Designing a minibinder against a contact-dependent growth inhibition immunity protein

The target is a contact-dependent growth inhibition system immunity protein, or possibly one domain of it, from an unclassified Jatrophihabitans. Its binding site is formed by helices and neighboring loops, with a mix of charged and uncharged side chains.

Target sequence: MKDFKALENLLAGYLHEDWRDEYESAWSAIRDFALSEPTHAPALGAEVHDLLERFSDEDDAVVAQFLTSDLGLGYAAEADGWGSYREWLLAVADQVDELLRGQPPEPPDRPRSGSAQV

Starting binder, 82 residues long: SEKALKRIKRLYTNIFFKEIGDKELAEELVELLMKAPDADTAFKMYKEFRRERLPPSIPEPPDEEIIEVLEDMMAQLKRARQ

Co-folded model of the target and the binder:
């Protein structure tokens, strides 16, 4: 039934509508997810790519609606200057992958999309 | 831990809200299911909750989909309580 279990865990569990009560930034929530969810975090990258492939013919607004309505996202990527939810999701996948490779985690100075340190 | 239990409650309230369409009922269901000792008991609780509390117009997912959700939920709860 659920093809996006790790994503839903991250979005509904960590980046929910009241996420600012717990986290200073979206990246601190994502870091906490990666460190706290050893079962789900390894699957996140594959789920992001599967989602983006499934919605490859859709406007970004459709992706955003799916993330908020189906997966429980409360975070607004446009408020942090992301050009799209697709771009944001790819940055999330990259950050989680880096954290899981055992690198010492440090907060990024800015979004870690292909354009920032791109 | 108490933090992990709150996250599990939020996650499964979101999952069941998509099925039920009523956030208070979804939260009640999740609170009930969190008391179950295993997935078999949780499944029986879920079926009774649907029968007793939900209108029949709300589409019911296939049993195997619900069982998978409840197995995942019980596994997460077990880890959170260790």
């Amino acid at each position: 039934m659920k093809d996006f279990k790790a994503l839903e865990n991250l979005l509904a569990g960590y980046l929910h509508e009241d996420w600012r009560d717990e986290y200073e930034s979206a990246w601190s929530a994502i870091r906490d997810f990666a460190l706290s969810e050893p079962t789900h975090a390894p699957a996140l990258g594959a789920e992001v790519h599967d989602l983006l492939e499934r919605f490859s013919d859709e406007d970004d607004a459709v992706v955003a609606q799916f993330l908020t309505s189906d997966l429980g996202l409360g975070y607004a990527a446009e408020a942090d200057g992301w050009g799209s939810y697709r771009e944001w999701l790819l940055a999330v996948a990259d950050q989680v992958d880096e954290l899981l490779r055992g690198q010492p985690p440090e907060p990024p100075d800015r979004p870690r999309s292909g354009s920032a340190q791109v | 831990s108490e933090k992990a239990l709150k996250r599990i409650k939020r996650l499964y309230t979101n999952i069941f809200f998509k099925e039920i369409g009523d956030k208070e009922l979804a939260e009640e269901l999740v609170e009930l299911l969190m008391k179950a000792p295993d997935a078999d008991t949780a499944f029986k609780m879920y079926k009774e909750f649907r029968r007793e509390r939900l209108p029949p117009s709300i589409p019911e997912p296939p049993d195997e989909e619900i069982i998978e959700v409840l197995e995942d939920m019980m596994a997460q709860l077990k880890r959170a309580r260790q």

All structures and binding outcomes described here are computed, and none is measured. In the starting design, binder helix 1 lies against target E8, N9, A12, Y14, H16 and D70, while helix 4 reaches target K5 and N9. Mutations are always in the binder. Each mutant is made from the running best and compared with it, and its mutations carry forward only if it takes that place.

The first mutant is R7N/R79K. R7, on helix 1, rests on target Y14, hydrogen-bonds to target Y14 and Y23, and forms a salt bridge with target D32. R79, on helix 4, only grazes target T39. The mutant is predicted to bind worse than the start, and it has no reliable placement on the target. Losing the R7 network is the likelier cause, though the two mutations cannot be separated.

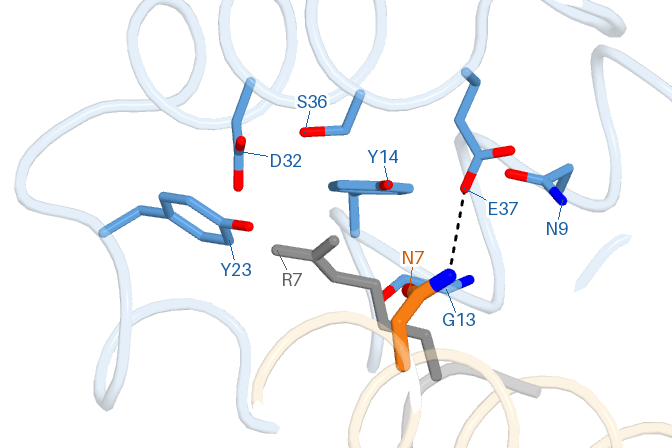
R7N near target Y14, Y23 and D32, with the old side chain in gray, the new one in orange and target residues in blue. The close-ups each come from a single predicted structure, whose polar contacts are dashed; the discussion ignores those that don't recur across predictions.

E68S changes a helix 4 glutamate that forms a salt bridge with target K5. Predicted binding is about the same. Serine makes no lasting contact with the target, which suggests that the bridge adds little.

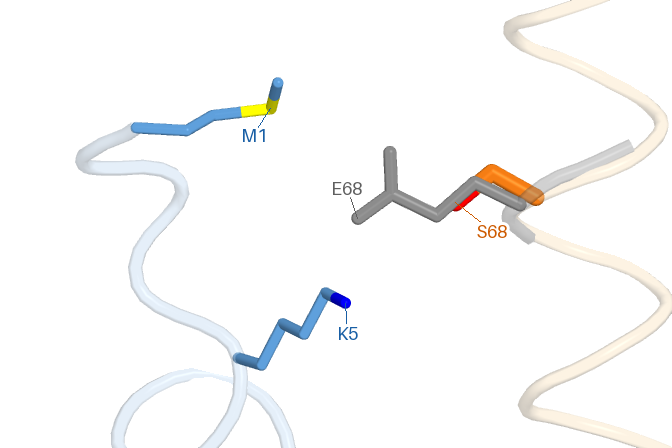
E68S beside target M1 and K5.

E68T replaces the same partner of target K5 with threonine, which is polar and branched. This mutant scores about level with the start. Threonine also fails to engage the target, again at no evident cost.

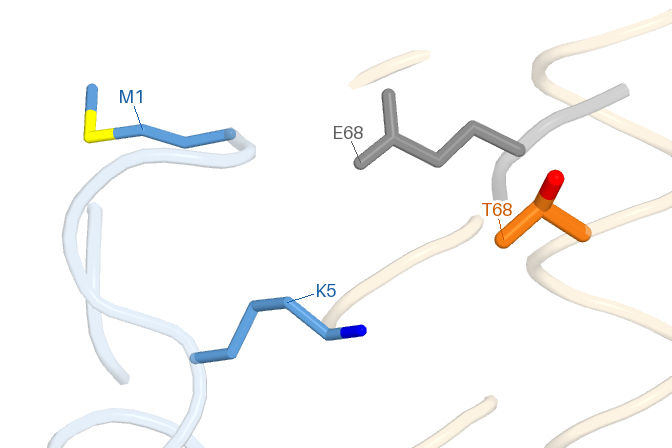
E68T with target M1 and K5.

E68I trades that salt-bridging glutamate for a hydrophobic side chain. Predicted binding hardly moves, and isoleucine finds no steady partner. The bridge appears dispensable, perhaps because binder D72 also pairs with target K5, and because surface charges are often served nearly as well by water.

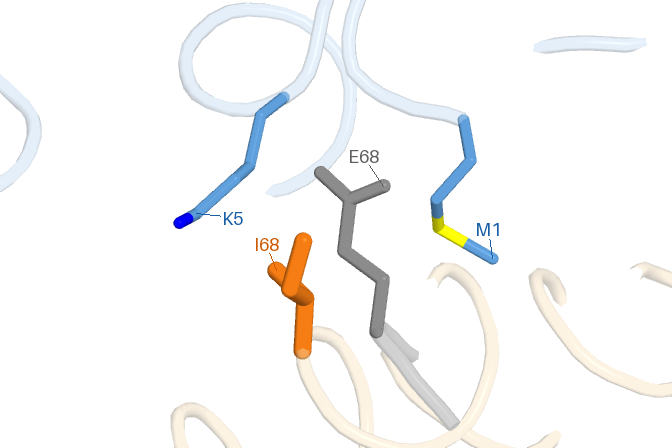
E68I near target M1 and K5.

K3I alters a lysine early in helix 1 that has no persistent contact with the target. The mutation is predicted to weaken binding, and the bound arrangement becomes uncertain. The contacts do not explain this, although an effect on the helix or on overall charge is possible.

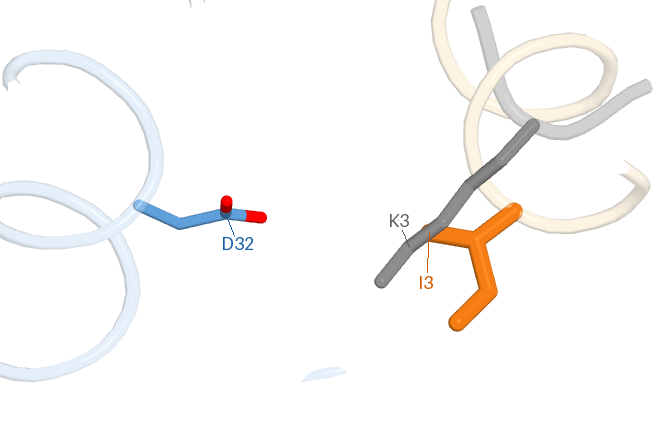
K3I with target D32.

R10S/N14Y changes two residues of helix 1. R10 lies against target H16 and forms a salt bridge with target E22. N14 touches target A12 and hydrogen-bonds to target E8 and the backbone of target D70. The mutant is predicted to bind more tightly and becomes the running best.

S10 keeps the contact with target H16 and adds a hydrogen bond to the backbone of target A12. The binder's new Y14 settles against target A12, L71 and G72 and hydrogen-bonds to the backbone of target T68 and S69. Elsewhere, binder K6 takes over the bridge to target E22, and binder K23 gains one to target E17. A small residue may let the helix approach closely while the ring covers more surface, but neither mutation can be credited alone.

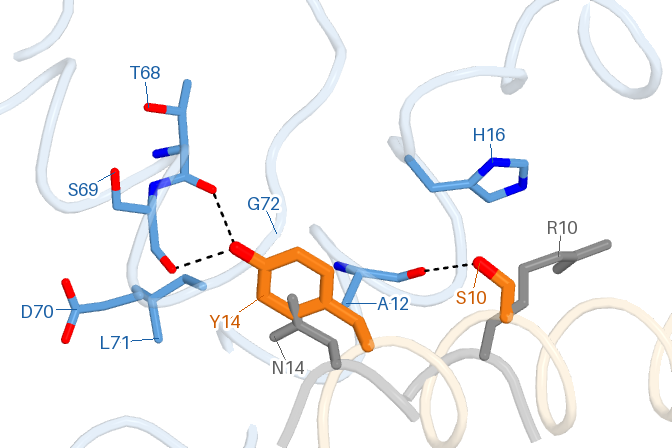
R10S/N14Y among target A12, H16, T68, S69, L71 and G72.

R7Q/Y14E replaces that binder tyrosine, with its packing and backbone hydrogen bonds, along with R7, which now contacts target G13, Y14, Y23 and D32. It scores far below the running best, and no dependable complex emerges. Two sets of contacts are disturbed at once, and the glutamate may be repelled by target E8 and D70. The share of each mutation is unknown.

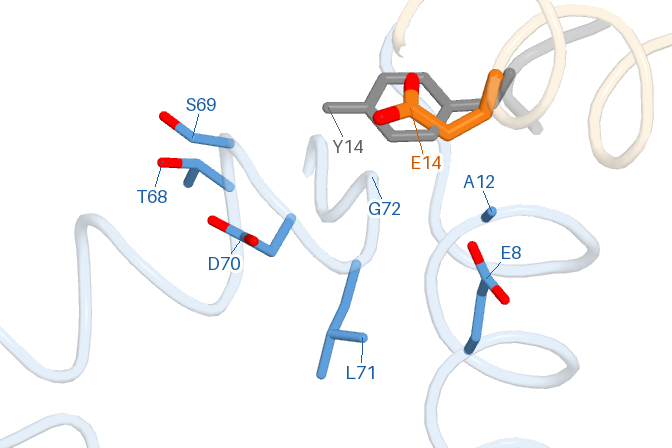
Y14E near target E8, A12, D70 and G72.

In I15S/E68D, the helix 1 isoleucine that leans on target E8 becomes serine, and E68, now bridging target K2 and K5, is shortened by one carbon. The pair is predicted to bind more weakly, with no clear position on the target. Since position 68 tolerates other replacements in the starting design, suspicion falls on the lost packing of I15, though this mutant does not isolate it.

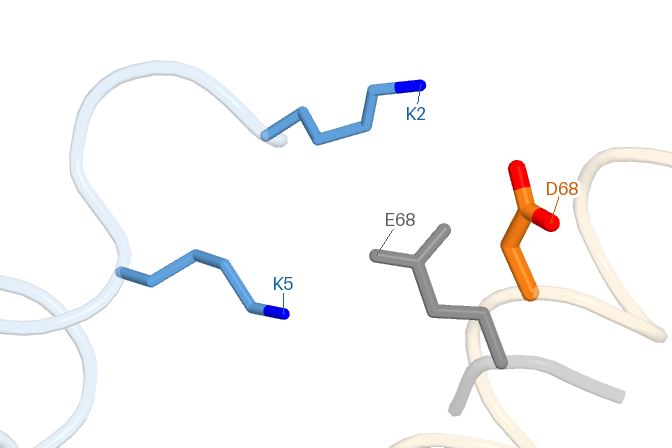
E68D beside target K2 and K5.

R7F puts an aromatic ring in place of the arginine that covers target G13 and Y14 and makes polar bonds to target Y14, Y23 and D32. It is predicted to bind far worse, and its placement is unresolved. Phenylalanine cannot make those polar bonds, and its broad ring may fit poorly where a flexible chain lay.

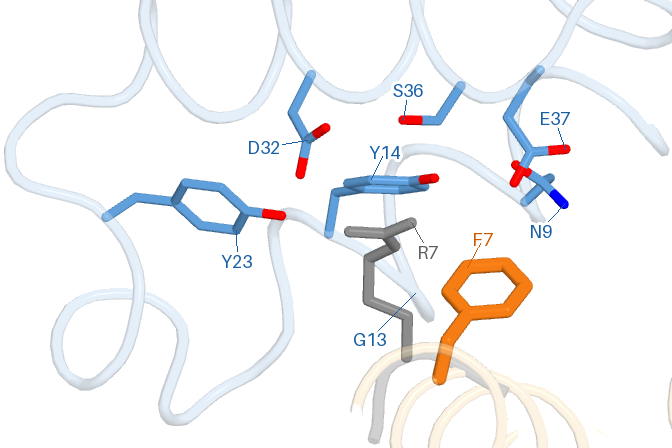
R7F with target G13, Y14, Y23 and D32.

R7L gives the same arginine's patch, from target G13 to target D32, a branched aliphatic side chain. This too scores far below the running best, without a trustworthy complex. Hydrophobic character alone apparently cannot make up for the arginine's contacts.

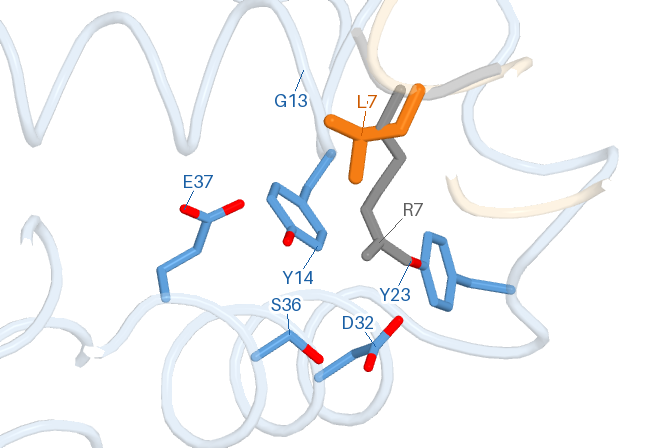
R7L near target G13, Y14, Y23 and D32.

I15M exchanges the isoleucine against target E8 for a longer, unbranched side chain. The mutant is predicted to bind worse, and its contacts cannot be assigned with confidence. Methionine is also nonpolar, so the shape and relative rigidity of isoleucine may be what matters.

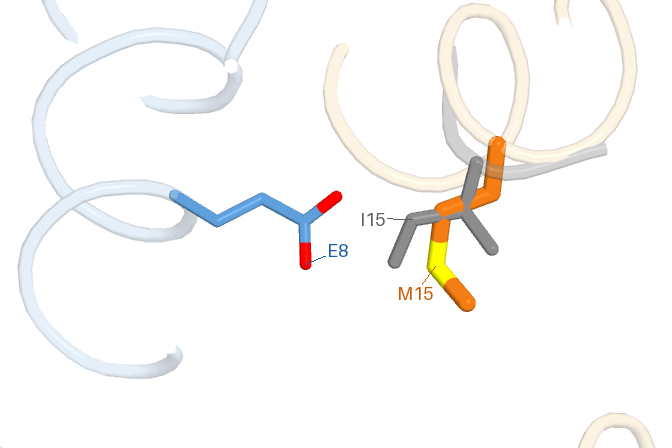
I15M beside target E8.

R7P swaps the arginine, with its packing, its hydrogen bonds and its bridge to target D32, for proline. The mutation is predicted to strengthen binding and joins R10S/N14Y in the running best. P7 retains only the packing against target G13 and Y14, so the contacts alone do not explain the gain, and proline often disrupts a helix. Its compact ring may sit closely over the glycine, or reshape the early part of helix 1, in a way that phenylalanine, leucine, asparagine and glutamine cannot.

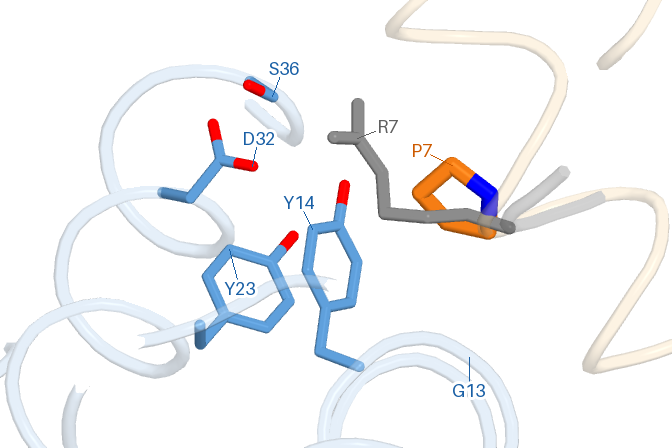
R7P with target G13, Y14, Y23 and D32.

E65D shortens a helix 4 glutamate that has no stable partner on the target. It scores above the running best and is carried forward. D65 forms a salt bridge with target K2. The charge is unchanged, so the benefit may come from where the shorter side chain holds it.

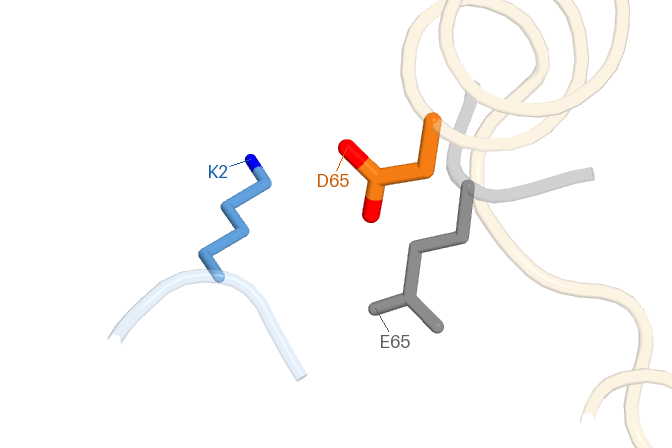
E65D near target K2.

I15V removes one carbon from the isoleucine resting on target E8 while keeping its branching. This mutant is predicted to bind far more weakly. Valine only brushes target E8, and binder S10 loses its packing against target G13. Together with the serine and methionine mutants, this suggests that both the reach and the shape of isoleucine help seat helix 1.

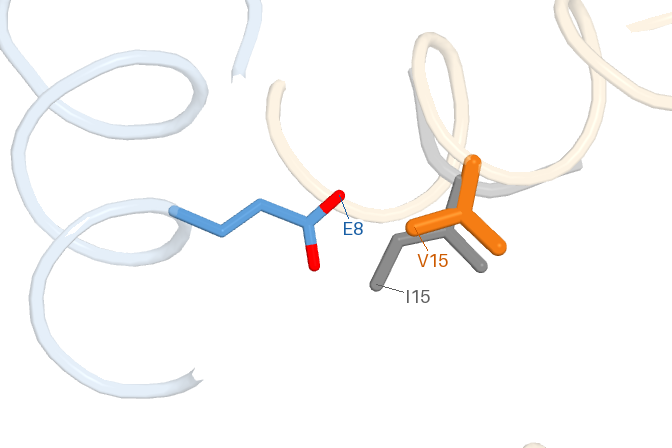
I15V with target E8.

K18L replaces a helix 1 lysine that forms a salt bridge with target E8 and a hydrogen bond to the backbone of target D70. The change is predicted to weaken binding greatly, leaving no convincing bound arrangement. Leucine can make neither bond, and this acidic part of the target probably needs the positive amino group.

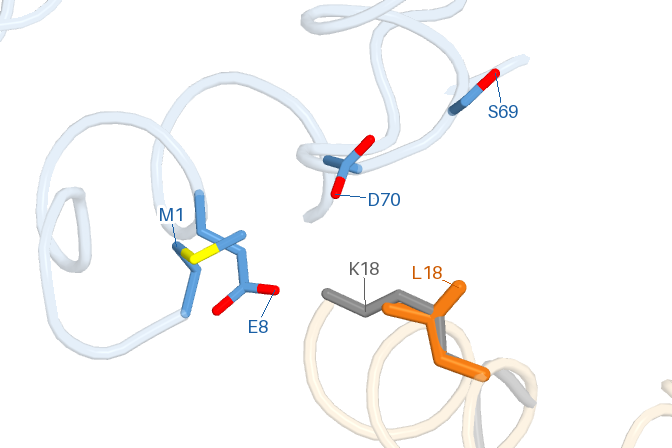
K18L laid onto the earlier design's pose, near target E8, S69 and D70.

Y14T puts a small polar residue where the binder's tyrosine touches target A12 and G72 and hydrogen-bonds to the backbone of target T68 and S69. It scores below the running best. Threonine keeps only the contact with target A12, and is presumably too short to reach the rest.

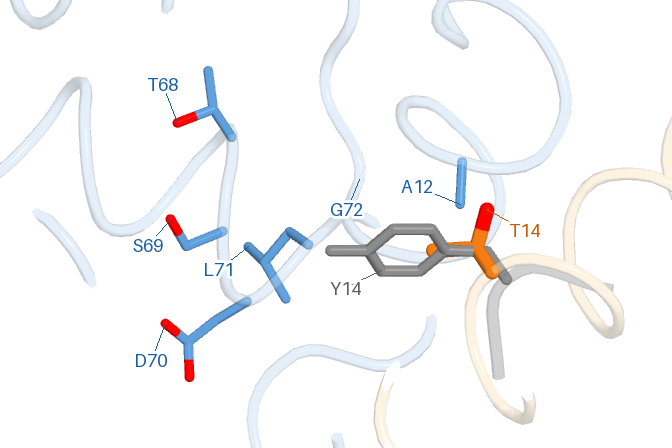
Y14T among target A12, T68, S69 and G72.

Y14H replaces the same tyrosine, spanning target A12, G72, T68 and S69, with a smaller aromatic residue. The mutant is predicted to bind better and becomes the running best. H14 nestles against target E8, A12, L71 and G72 and hydrogen-bonds to the backbone of target D70 and G72, while binder K18 regains packing against target D70. Histidine carries its hydrogen-bonding atoms within the ring, which may allow a closer fit than tyrosine while keeping the coverage that threonine lacks.

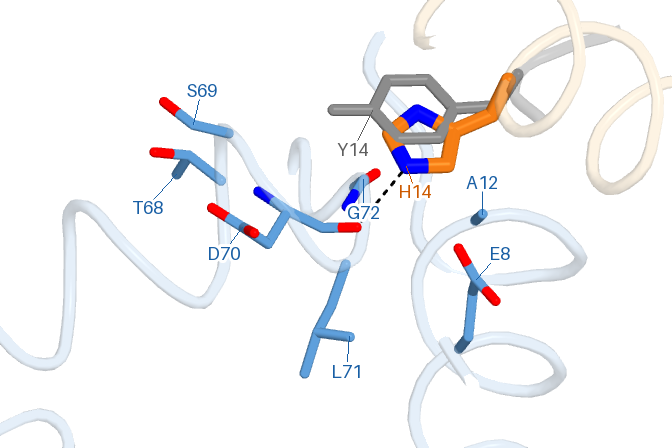
Y14H among target E8, A12, D70, L71 and G72.

D72W introduces tryptophan on helix 4, where aspartate forms a salt bridge with target K5. Predicted binding is essentially unchanged, so D72 stays. The tryptophan lies against the same lysine, and that packing may roughly offset the lost charge pair.

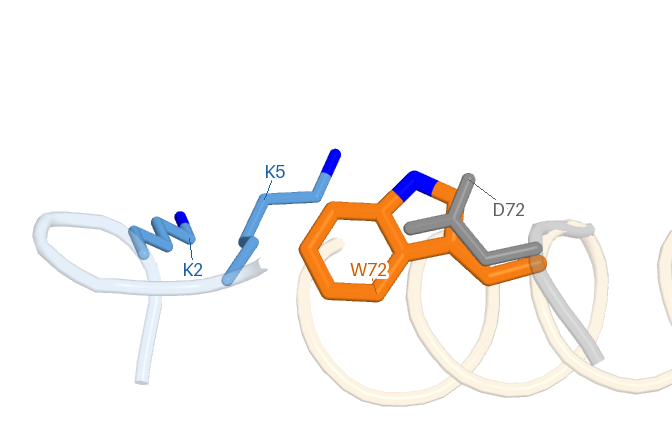
D72W beside target K2 and K5.

Q76E places a negative charge where a helix 4 glutamine hydrogen-bonds to target N9. It scores about the same as the running best and is not kept. Glutamate makes only glancing contact with target N9 and H40, so the hydrogen bond seems to contribute little.

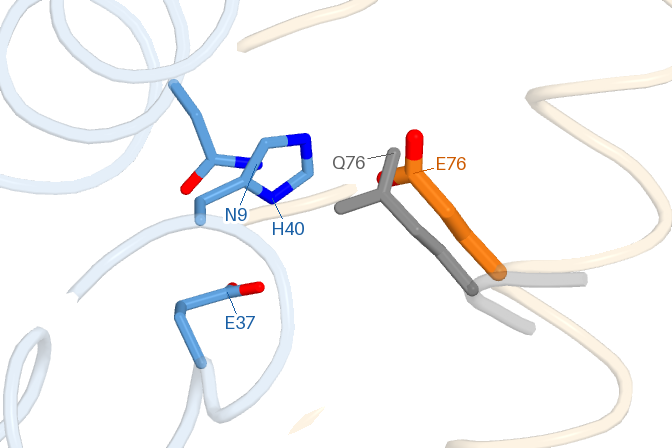
Q76E near target N9, E37 and H40.

The best design overall is R7P/R10S/N14H/E65D. It is predicted to bind far better than the start, and its interface is modelled with confidence.

Final sequence: SEKALKPIKSLYTHIFFKEIGDKELAEELVELLMKAPDADTAFKMYKEFRRERLPPSIPEPPDEDIIEVLEDMMAQLKRARQ

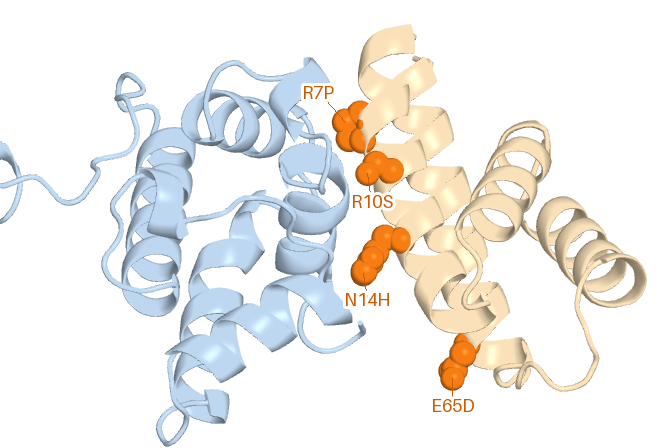
The whole final complex, with the target in pale blue, the binder in pale orange and the side chains that differ from the start as orange spheres.

The predictions favor a binder whose interface is carried by helix 1. At binder position 7 they prefer proline against target G13 and Y14, with arginine as the runner-up. At position 14 they prefer a ring that both packs and hydrogen-bonds to the target backbone, histidine ahead of tyrosine. Target E8 is best met by isoleucine at position 15 and lysine at position 18. Serine at position 10 bonds to the backbone of target A12, though its own contribution is never isolated. Binder L11 against target E8 and N9, and the bridges from binder K6 and K23 to target E22 and E17, complete this face but are untested by mutation.

Helix 4 is more forgiving, with positions 68, 72 and 76 tolerating the single replacements tried. Aspartate is favored over glutamate at position 65, although its bridge to target K2 is not among the final design's contacts. The changes to avoid, on these predictions, are phenylalanine or leucine at position 7, a short threonine at 14, a smaller or more flexible side chain at 15, and a hydrophobic replacement for lysine at 18 or even at 3, which makes no steady contact.